The target was a DUF4160 domain-containing protein from Rhodobacterales, with the sequence: MPVLVRLQYCVIAMYSNDHNPPHFHILGFDGREAEMRLANLEVAKGNVDRRAIKEAVAWAEPRLDKLKETWNDLQS

The starting binder was an antibody Fv: VH: EVQLVESGGGLVQPGGSLRLSCAASGFTDDEHAIHWVRQAPGKGLEWVAYIIEFIDRKSYADSVKGRFTISADTSKNTAYLQMNSLRAEDTAVYYCARRGDGDSMAFAYWGQGTLVTVSS VL: DIQMTQSPSSLSASVGDRVTITCRASQSINNELAWYQQKPGKAPKLLIYSATSLQSGVPSRFSGSRSGTDFTLTISSLQPEDFATYYCQQSYNLPWTFGQGTKVEIK

Folding the sequences together gives this model.
């Protein structure tokens, strides 16, 4: 259940029992990783290719309410 | 040395326009948001807008939507706030601000502020 | 929008006093709270982030705590340079919002 979607430049994942603040992970196919905040879709930690960041934001933005619900469900 | 410097403030009549600039220096990356926060004379702080330029992500406070436009030029490390249809209640010191390098969104870096006065 | 209510609006204290300022969020914001100090004519300065974490370069007499939606800034022994206005700020959801401020004055 950690993988939410596989995109062209990255995989998006969200983990149960993860630390605050609410975030998801961008897993680059080159092995780099980043954490993206749900509050404003800003990279908080790590780094990935800019194309992966752009793709992740485009995917996440229309789904942001759902992603916040998923975060809350996973942190029980 | 990390620095944010605002400019472009001044006196303007109601209905007028001003463009503020926030020049950033000393930062090693351009992927963090630049925010504008304002403070009316003798009043508290009010968040106005932010931009993350390379992903074209922007958001505005309801009080300025439709009148203010935020933009950035990453090649110049500068963010801009275009303020149109100015009103007396827009009178304030305008700060630009940026988070620190940790995991928090708290504003570790602030400019010195630029004063905008809207009066007839 | 998330409302941040600070208490008190102002207080008077002497050098050496223990000072406590509170901030209540109108809903859960987890630990997404910051405290700022502002002196007249100056930009705000970050003191505390993530509710309890001390910003680099800030003296250890400043501390933050959380109980549910209630947050507290404590100055354990007030110094002359601590007379200022203090603001809390949430960064849980847009728009970011600030408390109205607490002015700490010399008694």

The site comprised a target loop from A39 to G46, the strand residue R37, a second loop at N20 to P22, and a helical surface bearing R50, I53, K54, V57 and E61. Binder residues are prefixed H: or L: for the heavy or light chain and numbered sequentially along each; unprefixed residues belong to the target. All structures and binding effects described here were computed rather than measured, and could be mistaken. Each variant was compared with the template, the best design up to that point.

With N to D at position L:93 and L to E at L:94, predicted affinity rose far above that of the starting design, and the variant became the template. In CDR-L3, L:N93 had hydrogen-bonded to K68, whereas the new acids only grazed A39 and, for L:E94, N40. The heavy chain also lost hydrogen bonds to E42 and N40. These contacts did not explain the gain.

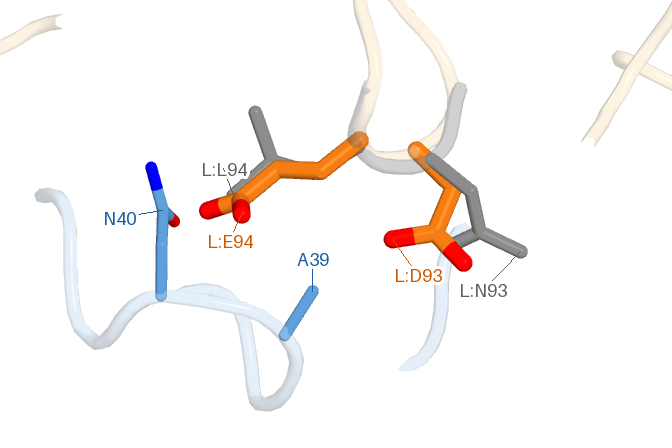
N to D at L:93 and L to E at L:94 near A39 and N40, with the old binder laid onto the new pose, old side chains gray, new ones orange and target residues blue. Each close-up shows one of several predicted models, with close polar atoms joined by dashes; the text goes by what most predictions agree on, which may be fewer bonds.

Together, F to L at position H:54 and Y to W at L:92 appeared to boost predicted binding, and both were kept. In CDR-H2, leucine lay against R50, I53 and K54 as phenylalanine had. The broader tryptophan ring added P22 to its contacts with N20 and P21, which may have helped offset a lost salt bridge between H:E31 and R50.

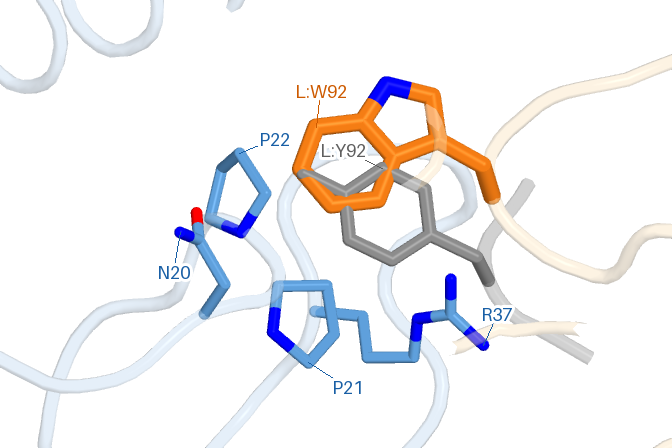
Y to W at L:92, with N20, P21, P22 and R37.

When the binder took on M to Q at position H:105 and W to F at L:92, the result was weaker modelled binding, and the template stood. The CDR-H3 methionine had spanned R37, E42 and A44, but glutamine reached only R37. Phenylalanine kept P22 while releasing N20 and P21. Reduced coverage at either position could have been responsible.

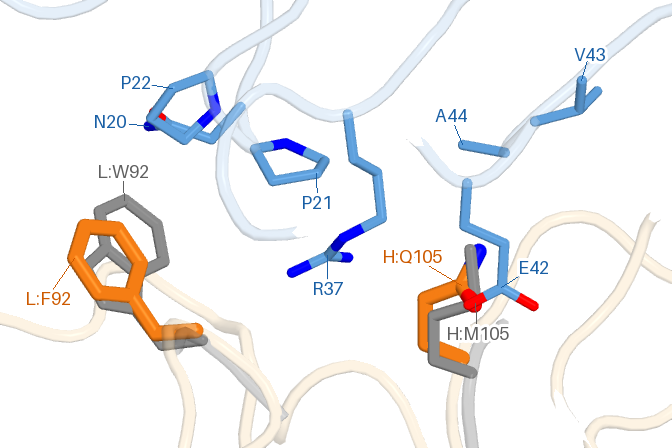
W to F at L:92 and M to Q at H:105, with N20 to P22, R37 and E42 to A44.

The pairing of E to D at position H:31 with E to Q at L:94 was a large predicted loss and was discarded. In CDR-H1, aspartate turned a glancing contact with V43 into close packing and a backbone hydrogen bond, while L:Q94 stayed as peripheral as the glutamate. Possible costs were the removal of negative charge at L:94 and the separation of L:W92 from P21.

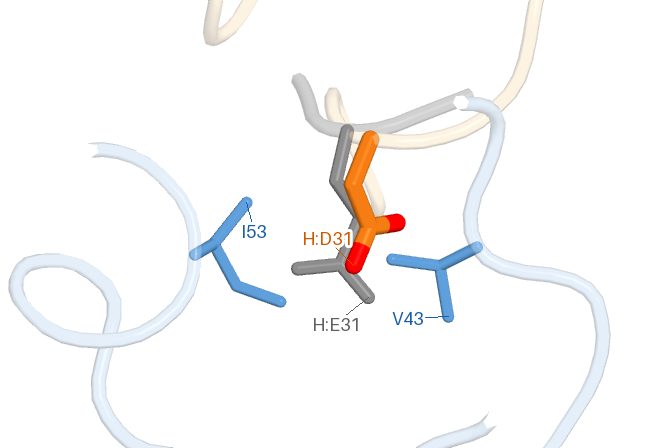
E to D at H:31, with V43 and I53.

With H to N at position H:32 and M to N at H:105 swapped in, the variant was predicted to bind much like the template, which was retained. H:N32 gave up the histidine's hold on V43. H:N105 exchanged the methionine's broad packing for contact with P21 and a hydrogen bond to R37, so gains and losses may have balanced.

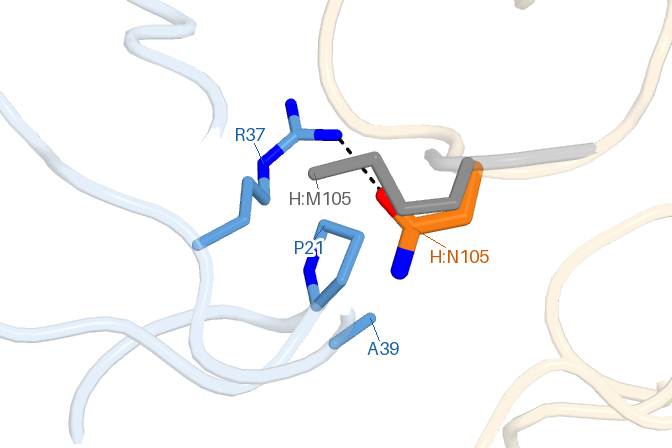
M to N at H:105 near P21, R37 and A39, with the old binder laid onto the new pose.

With D to F at position H:30 and Y to F at H:50, computed affinity fell far below the template's, and neither was kept. H:D30 had formed a salt bridge with R50, whereas phenylalanine found no lasting partner. H:F50 still rested against N40. The lost ion pair was the likelier cause, although the missing tyrosine hydroxyl could have contributed.

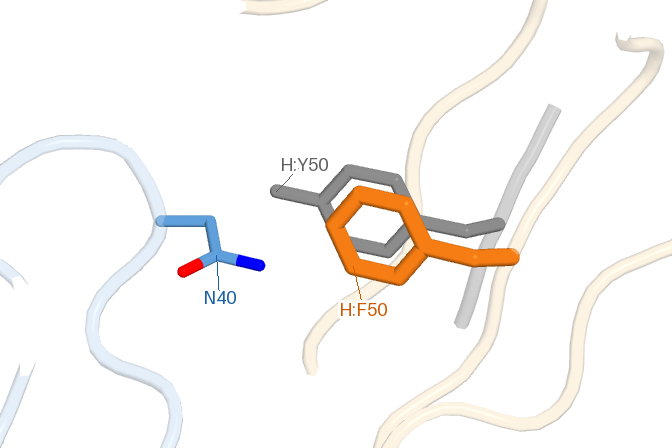
Y to F at H:50, beside N40.

Together, L to Q at position H:54 and E to R at L:94 appeared to compromise predicted binding severely, and both were dropped. Glutamine kept R50 but left I53 and K54. Arginine reached E61 to form a salt bridge, yet the binder shifted, breaking the H:D30 bridge to R50 and the H:H32 bond to V43. One new ion pair apparently could not repay that disruption.

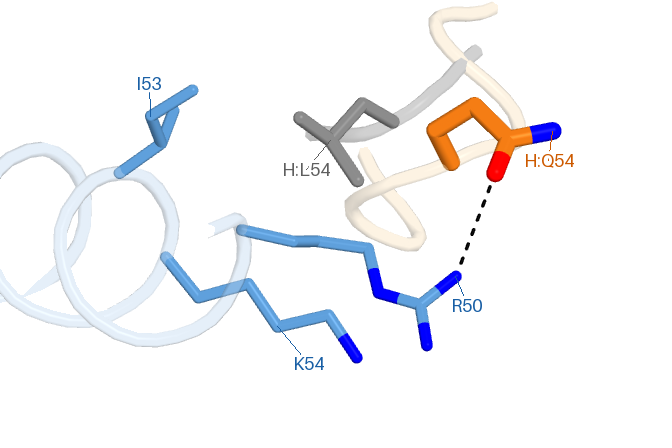
L to Q at H:54, with R50, I53 and K54.

When the binder took on N to S at position L:30 and S to H at L:91, the result was better modelled binding and a new template. The CDR-L1 serine touched N20 as asparagine had, and L:91 kept its backbone hydrogen bond to R37. The unchanged contacts offered no explanation.

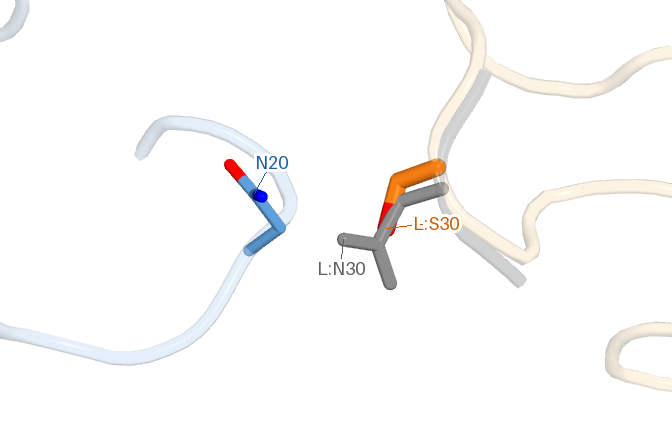
N to S at L:30, beside N20.

The combination of H to N at position H:32 and G to I at H:102 was roughly neutral for predicted binding, so the template remained. Asparagine again let go of V43, and isoleucine lost the glycine's faint contact with A44. A new hydrogen bond from H:Y50 to N40 and contact between H:R99 and A44 may have compensated.

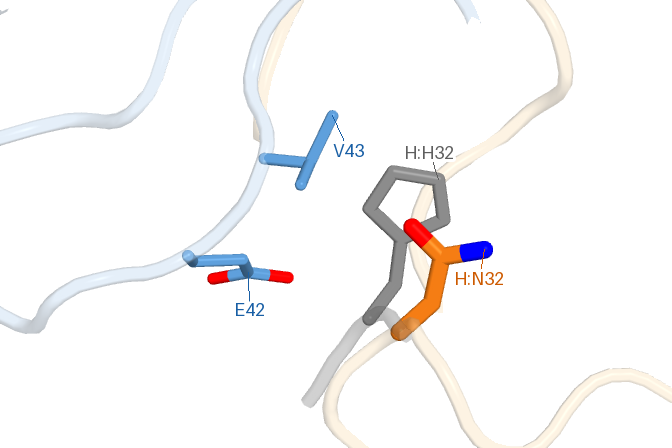
H to N at H:32, with E42 and V43.

With S to N at position L:30 and W to M at L:92 swapped in, the variant ended up a weaker predicted binder and was set aside. The restored asparagine added a hydrogen bond to N20. Methionine preserved the backbone bond to R37 but none of the tryptophan's packing along N20 to P22. Prolines often stack against aromatic faces, so the ring was probably missed.

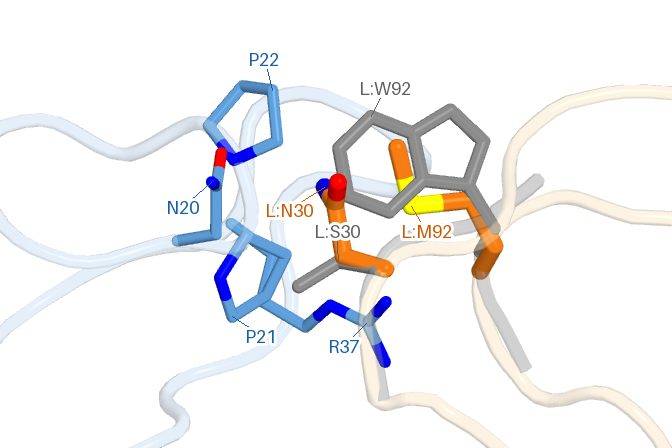
W to M at L:92 and S to N at L:30, with N20, P21, P22 and R37.

With Y to V at position H:50 and L to K at H:54, predicted affinity declined, leaving the template in place. The short valine no longer reached N40, and lysine retained only I53 of the leucine's partners, perhaps repelled by R50 and K54. Polar links from CDR-H1 to R50, V43 and E42 also disappeared.

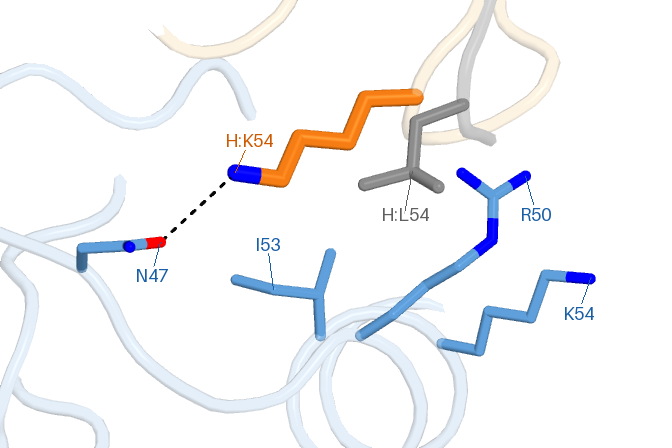
L to K at H:54, with N47, R50, I53 and K54.

Together, I to E at position H:55 and D to E at L:93 appeared to weaken computed binding sharply, and neither was adopted. Isoleucine had lain against L41 and V57; glutamate met I53 and V57, plausibly a poor setting for a charge. L:E93 lost the aspartate's slight contact with A39, and neighbouring L:W92 lost its backbone bond to R37.

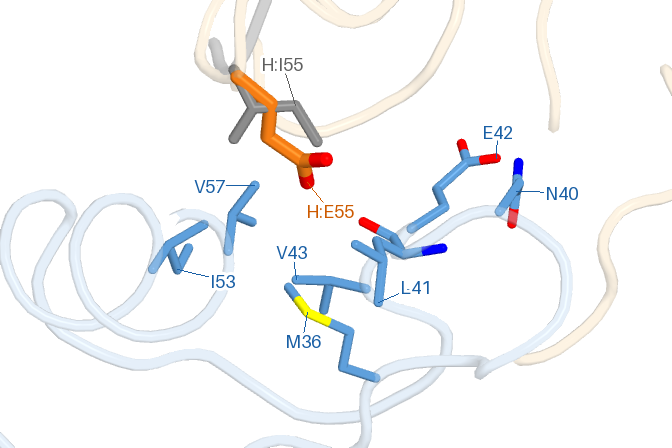
I to E at H:55, with target residues including L41, I53 and V57.

When the binder took on Y to L at position H:50 and D to L at H:103, the result was a large loss of predicted binding, and the template stood. H:L50 only brushed N40, where tyrosine had fitted closely. H:L103 still touched K45 but no longer offered it an opposite charge. Either change could have mattered.

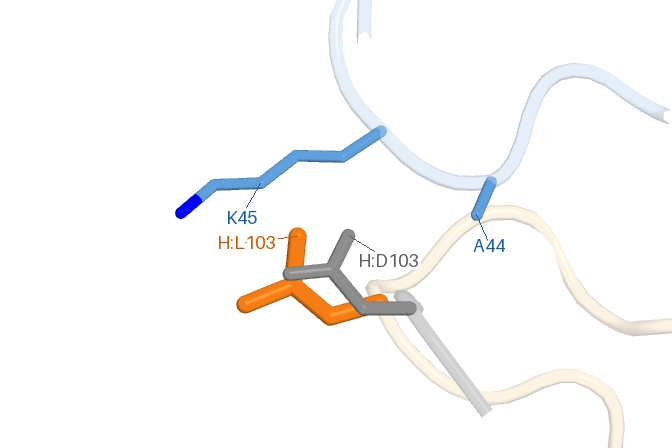
D to L at H:103, with A44 and K45.

The pairing of E to P at position H:53 with I to T at H:55 was a predicted gain and was carried forward. Neither residue at H:53 made lasting contact with the target. Threonine kept V57 and left L41, which H:R57 took up. Proline may have steadied CDR-H2, but its effect was not separated from that of threonine.

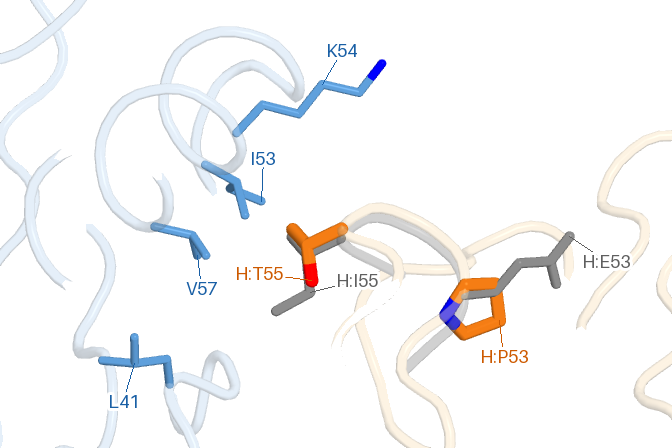
I to T at H:55 and E to P at H:53, with L41, I53, K54 and V57.

With I to Y at position H:52 and W to M at L:96 swapped in, the variant ended up a far weaker binder in the model and was not kept. Tyrosine added L41 to the existing E42 contact, and methionine touched N40 as tryptophan had. Despite new salt bridges elsewhere, H:E31 left I53 and H:H32 left V43, suggesting a disturbed fit of CDR-H1.

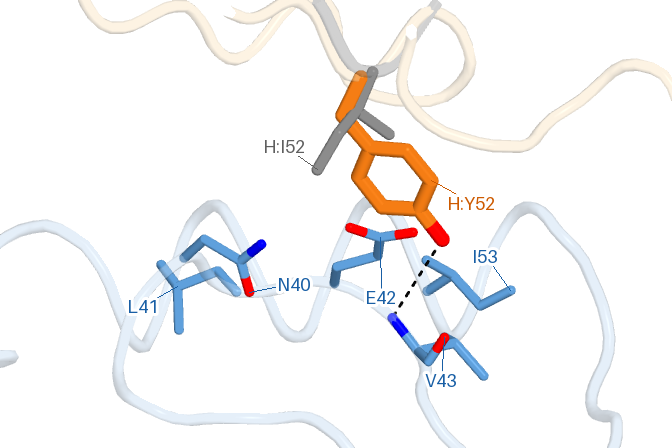
I to Y at H:52, with N40 to V43 and I53.

The best design combined H:P53, H:L54, H:T55, L:S30, L:H91, L:W92, L:D93 and L:E94, and was predicted to bind far better than the start, with a confidently modelled interface. Its sequence was: VH: EVQLVESGGGLVQPGGSLRLSCAASGFTDDEHAIHWVRQAPGKGLEWVAYIIPLTDRKSYADSVKGRFTISADTSKNTAYLQMNSLRAEDTAVYYCARRGDGDSMAFAYWGQGTLVTVSS VL: DIQMTQSPSSLSASVGDRVTITCRASQSISNELAWYQQKPGKAPKLLIYSATSLQSGVPSRFSGSRSGTDFTLTISSLQPEDFATYYCQQHWDEPWTFGQGTKVEIK

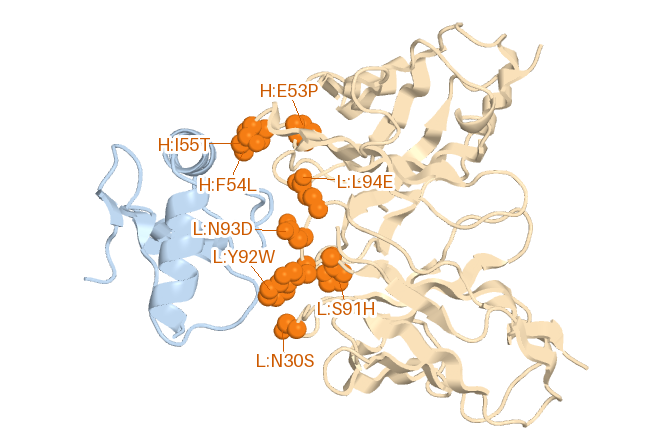
The final complex, with the target pale blue, the binder pale orange and side chains that differ from the start as orange spheres.

Because substitutions came in pairs, preferences at single positions remained inferences. The predictions favored a binder that met the target's charges with opposite ones: H:D30 at R50, H:R57 at E61 and L:E32 at R37. The central loop was held by hydrogen bonds from H:A33, H:R57 and H:R99, with aromatic H:Y50 and L:W96 against N40. The helical surface suited leucine at H:54 and a compact uncharged residue at H:55, with proline at H:53. The target's proline pair suited tryptophan at L:92, and glutamate was favored at L:94 despite little contact. The changes to avoid, on these predictions, were removing the acids at H:30 or L:94, replacing H:Y50, shrinking L:W92, placing glutamine or lysine at H:54, and pressing an acid at H:55 against the nonpolar patch of the helix.